# Fitting a nanobody to Stefin-2

A tyrosine projects from a helix near the N-terminus of Stefin-2, offering a binder both an aromatic ring and a hydroxyl group. The rest of the site spans a largely hydrophobic sheet bordered by polar and charged residues.

The target sequence is: MTEYTRKIKGGLSEARPATSEIQEIADKVRPLLEEKTNEKYEKFKAIEYKVQVVQGLNYFIKMNVGRGCYLHINVLSGISSENDLELTGYQTNKAKNDELTYF

The starting nanobody is: EVQLVESGGGVVQPGGSLRLSCAASGFISRMSLMSWVRQAPGKGPEWVSSIIVLINHPLYADSVKGRFTISRDNSKNTLYLQMNSLRPEDTALYYCAKEELRRRGGPDYSSQGTLVTVSS

All structures and outcomes here are computational predictions, untested by experiment. Numbering runs sequentially along each chain, without an antibody scheme.

Initially, binder S35, V37 and W47 surround that tyrosine, target Y4, while binder I52, I55 and H57 in CDR2 cover the sheet. Each mutant is compared with the parent, the best design so far, and replaces it only by ranking better.

## 1. S50→N and L54→I

With S50→N and L54→I, in and around CDR2, the ranking is essentially unchanged. Both positions only graze the target, before and after. Binder L59 takes over from W47 against target I8, and binder L101 from I52 against target V53, suggesting an even trade.

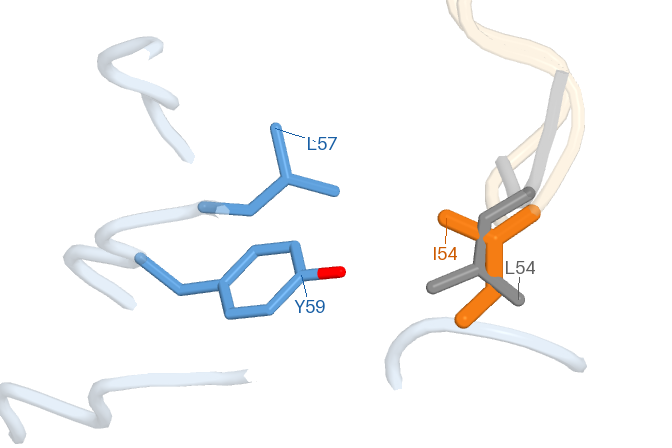
L54→I near target L57 and Y59, with the old side chain gray, the new one orange and target residues blue. Throughout, dashed lines are the polar contacts of just the one model drawn; only those that persist from model to model count as bonds in the text.

## 2. M31→Y and L54→M

Pairing M31→Y in CDR1 with L54→M brings no clear predicted change. The tyrosine exchanges methionine's packing against target G56, L57 and E82 for hydrogen bonds to S77 and the G78 backbone. Binder M54 now rests on target L57, perhaps compensating.

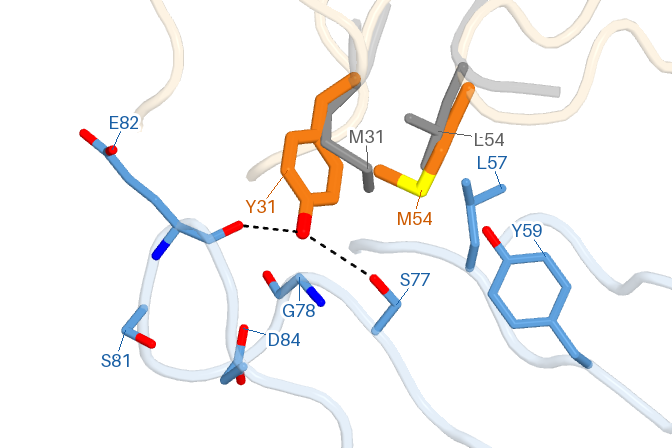
M31→Y and L54→M beside target L57, S77, G78 and E82.

## 3. I55→W and R104→N

The mutant carrying I55→W and R104→N ranks far worse. Binder I55 sits against target Y49, V51 and Y59, whereas R104 in CDR3 has no lasting partner. Tryptophan may be too bulky for this patch, though the mutant's placement is too uncertain to confirm it.

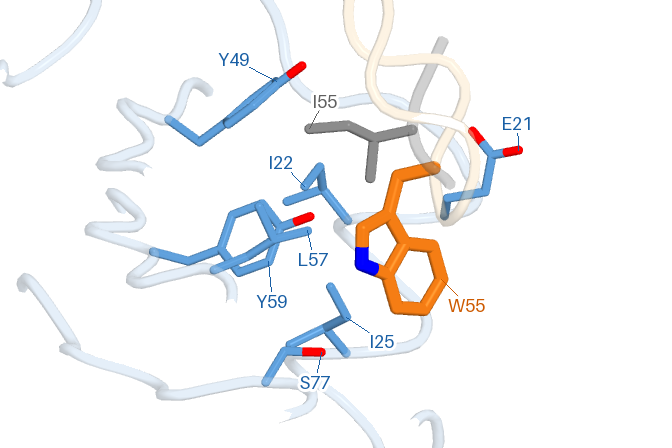
I55→W among target I22, Y49, L57 and Y59.

## 4. M31→Y and P107→A

Together, M31→Y and P107→A give a predicted loss. Tyrosine keeps contact with target E82 and hydrogen-bonds to N83, but leaves G56 and L57. Binder position 107 has no stable contact either way. Lost packing or a looser CDR3 without proline could be responsible.

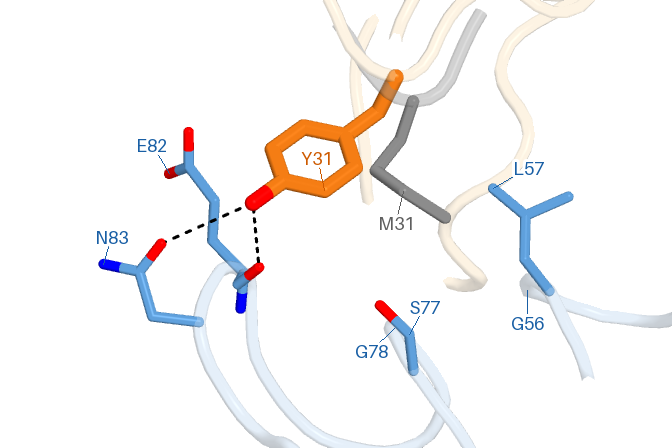
M31→Y with target G56, L57, E82 and N83.

## 5. H57→K and R104→S

The calculation strongly disfavors H57→K with R104→S, and finds no reliable arrangement for the complex. In the parent, H57 lies against target R16, Y49 and V51 and hydrogen-bonds to Y49. Lysine would remove the ring and bring positive charge near the arginine, a plausible cause that this pair cannot isolate.

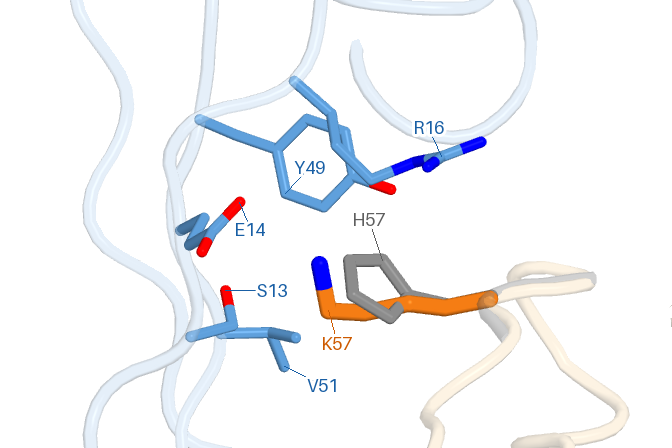
H57→K, overlaid on the parent's pose, near target R16, Y49 and V51.

## 6. I55→Y and R104→F

Combining I55→Y with R104→F produces a large predicted loss. Again an aromatic ring replaces the isoleucine on target Y49, V51 and Y59, and again the binder cannot be placed with confidence. The patch seems to prefer a compact aliphatic group, although both mutants also alter binder R104.

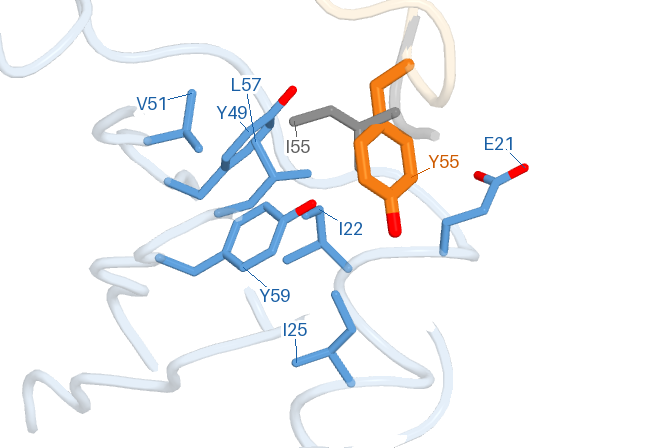
I55→Y facing target Y49, V51 and Y59.

## 7. S35→K and E99→D

With S35→K and E99→D, the modelled interface deteriorates. The binder shifts, and its positions 35, 37 and 47 all lose target Y4. The shorter acid at 99 forms a salt bridge with target K7 instead of K9. A long, charged lysine may fit poorly where serine sat against the ring.

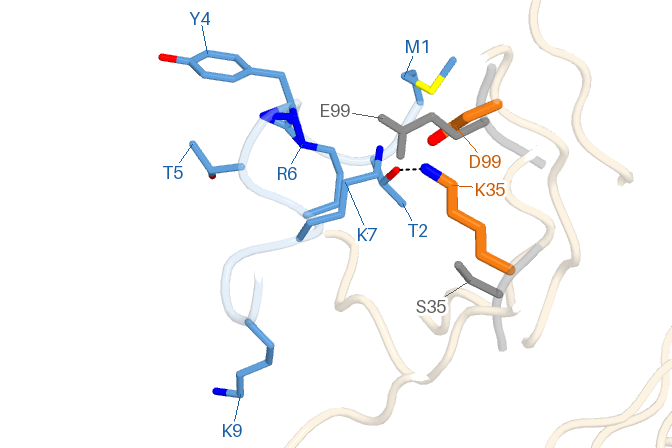
S35→K and E99→D near target Y4, K7 and K9.

## 8. L33→E and L101→V

L33→E plus L101→V is expected to reduce affinity sharply, and no dependable pose emerges. In the parent, L33 brushes target I8, while L101 packs against target L57 and shares a backbone hydrogen bond with G56. Either charge beside a hydrophobic residue or valine's shorter reach could be costly.

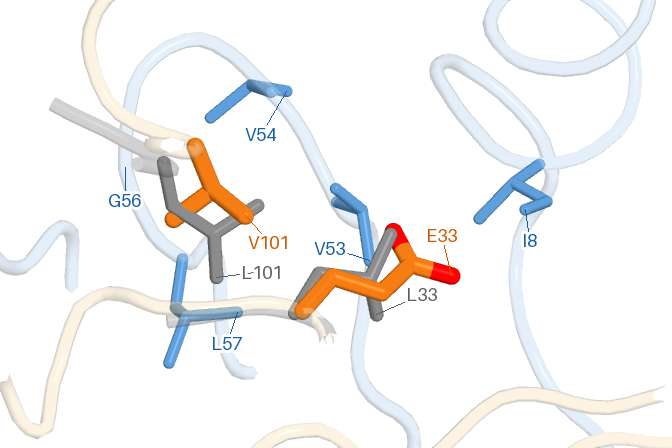
L33→E and L101→V, overlaid on the parent's pose, with target I8, G56 and L57.

## 9. R30→K and G105→V

The R30→K and G105→V mutant ranks level with the parent. Lysine keeps the positive charge and loses only a glancing contact with target E82, while binder position 105 remains unengaged. Binder I55 picks up target I22 without evident benefit.

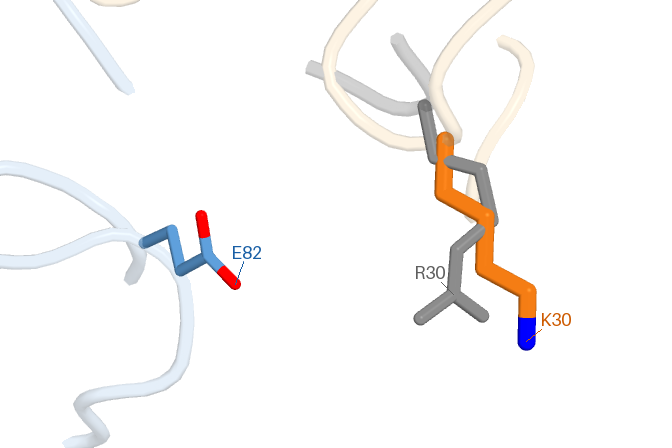
R30→K beside target E82.

## 10. R104→Y and G106→N

The calculation is indifferent to R104→Y with G106→N. Neither CDR3 position holds a contact before or after. Arginine therefore looks dispensable at 104, which points to binder positions 55 and 57 as the likelier causes in mutants 3, 5 and 6.

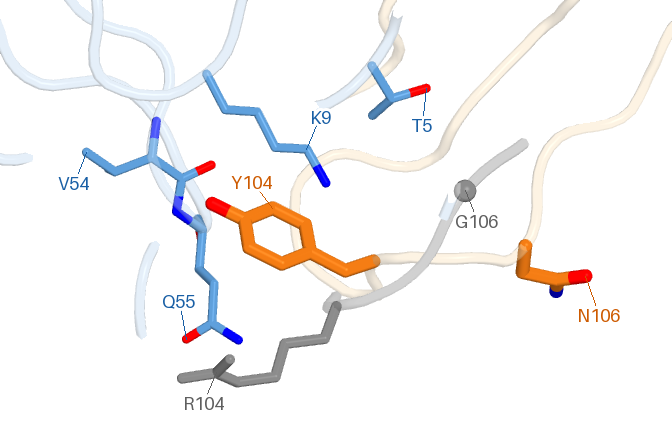
R104→Y and G106→N with target T5, K9, V54 and Q55.

## 11. M31→Y and L54→R

M31→Y with L54→R yields neither a predicted gain nor a loss. Both side chains reach target D84, tyrosine by a hydrogen bond and arginine by a salt bridge. However, methionine's packing disappears, and binder R54 and R30 approach target K28, where repulsion may offset the new attraction.

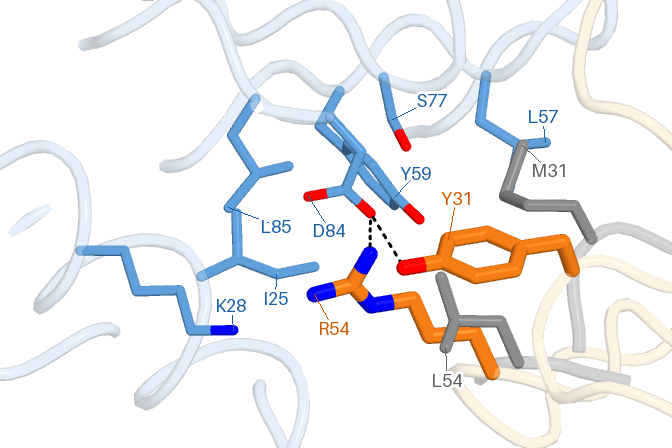
M31→Y and L54→R near target K28, L57 and D84.

## 12. E99→N

On its own, E99→N ranks better and becomes the parent. At the base of CDR3, asparagine gives up the salt bridge to target K9, stays against T5 and adds a hydrogen bond to Y4. In this setting, a neutral amide may cost less to remove from water than an acid.

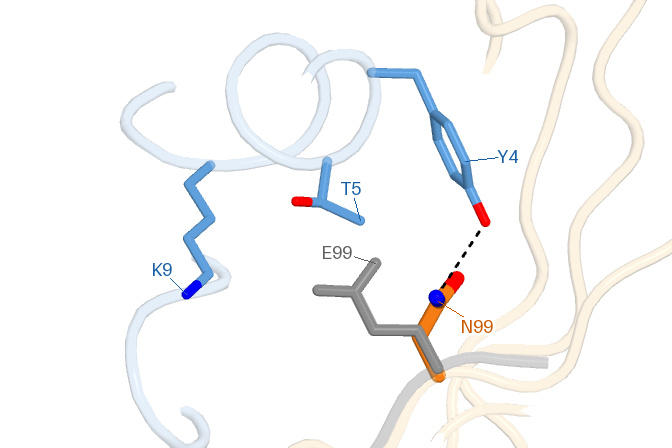
E99→N beside target Y4, T5 and K9.

## 13. L54→A and P58→D

The modelled interface improves with L54→A and P58→D, and both are carried forward. Where proline merely leaned on target R16, aspartate makes a salt bridge and a backbone hydrogen bond, and binder H57 also hydrogen-bonds to the arginine. Binder position 54 remains peripheral, so this polar network is the likelier explanation, though it is not tested alone.

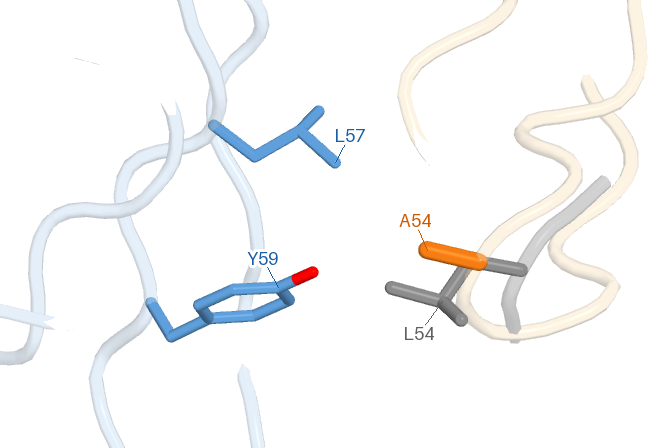
L54→A near target L57 and Y59.

## 14. I52→Q

The single mutation I52→Q ranks far worse. The parent's isoleucine rests on target L57, and with glutamine the model cannot settle on a pose. A polar amide probably suits this hydrophobic stretch of sheet poorly.

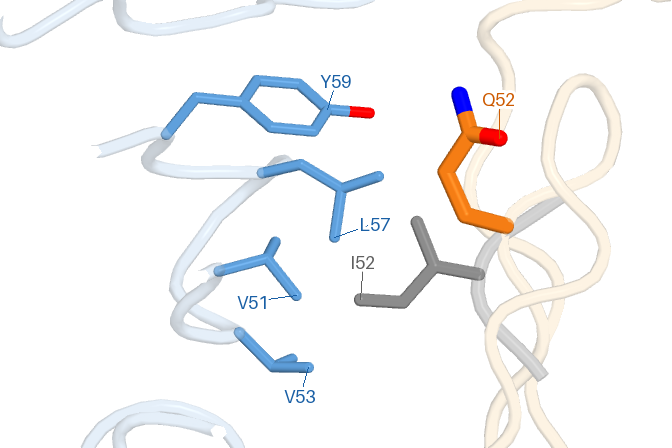
I52→Q among target V51, V53, L57 and Y59.

## 15. R103→K

Swapping one positive residue for another, R103→K leaves the ranking about where it was and is not kept. A hydrogen bond between the binder's backbone and that of target G78 gives way to packing against target Q55, apparently of similar worth.

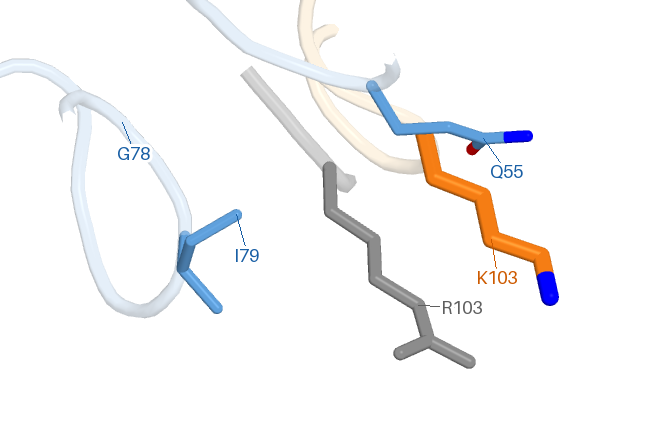
R103→K with target Q55, G78 and I79.

## 16. S50→T and N99→E

S50→T with the reversion N99→E is a predicted gain, and both are kept. Threonine, with its extra methyl group, packs against target I8, which serine only skimmed. Glutamate loses asparagine's contacts with target Y4 but restores the K9 salt bridge, hydrogen-bonds to T5 and touches M1 and T2.

Elsewhere, binder L33, P45 and N56 gain target T5, Y4 and E21 respectively, while some contacts with target G56 are lost. Since asparagine ranked better earlier, the preference at 99 may depend on its surroundings, or threonine may outweigh a cost of reverting.

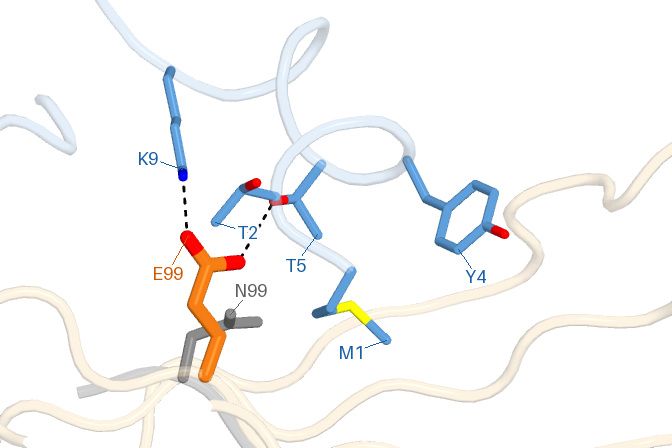
N99→E among target M1, T2, Y4, T5 and K9.

## The resulting design

Mutant 16 is the best overall. Carrying S50→T, L54→A and P58→D, it ranks far better than the start, and its interface is predicted with confidence.

Its sequence is: EVQLVESGGGVVQPGGSLRLSCAASGFISRMSLMSWVRQAPGKGPEWVSTIIVAINHDLYADSVKGRFTISRDNSKNTLYLQMNSLRPEDTALYYCAKEELRRRGGPDYSSQGTLVTVSS

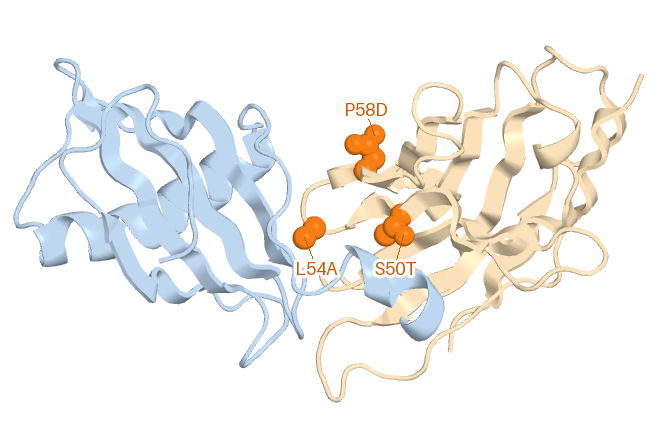
The final complex, with the target pale blue, the binder pale orange and side chains that differ from the start as orange spheres.

## What Stefin-2 wants from a binder

On the target's sheet, the predictions favor aliphatic side chains at binder positions 52, 55 and 101, with H57 hydrogen-bonding to target Y49 and an acid at 58 facing target R16. At the N-terminal helix, they favor binder V37, P45 and W47 around target Y4, and threonine at 50 against target I8. Binder position 99 suits a polar partner for this helix, either asparagine or glutamate.

The clearest thing to avoid is polar glutamine at binder position 52. Aromatics at 55, lysine at 57, S35→K with E99→D, and L33→E with L101→V are also disfavored, all on evidence from paired mutations. Binder position 54 tolerates varied side chains, and new hydrogen bonds from a tyrosine at 31 bring no predicted gain in any pairing tried.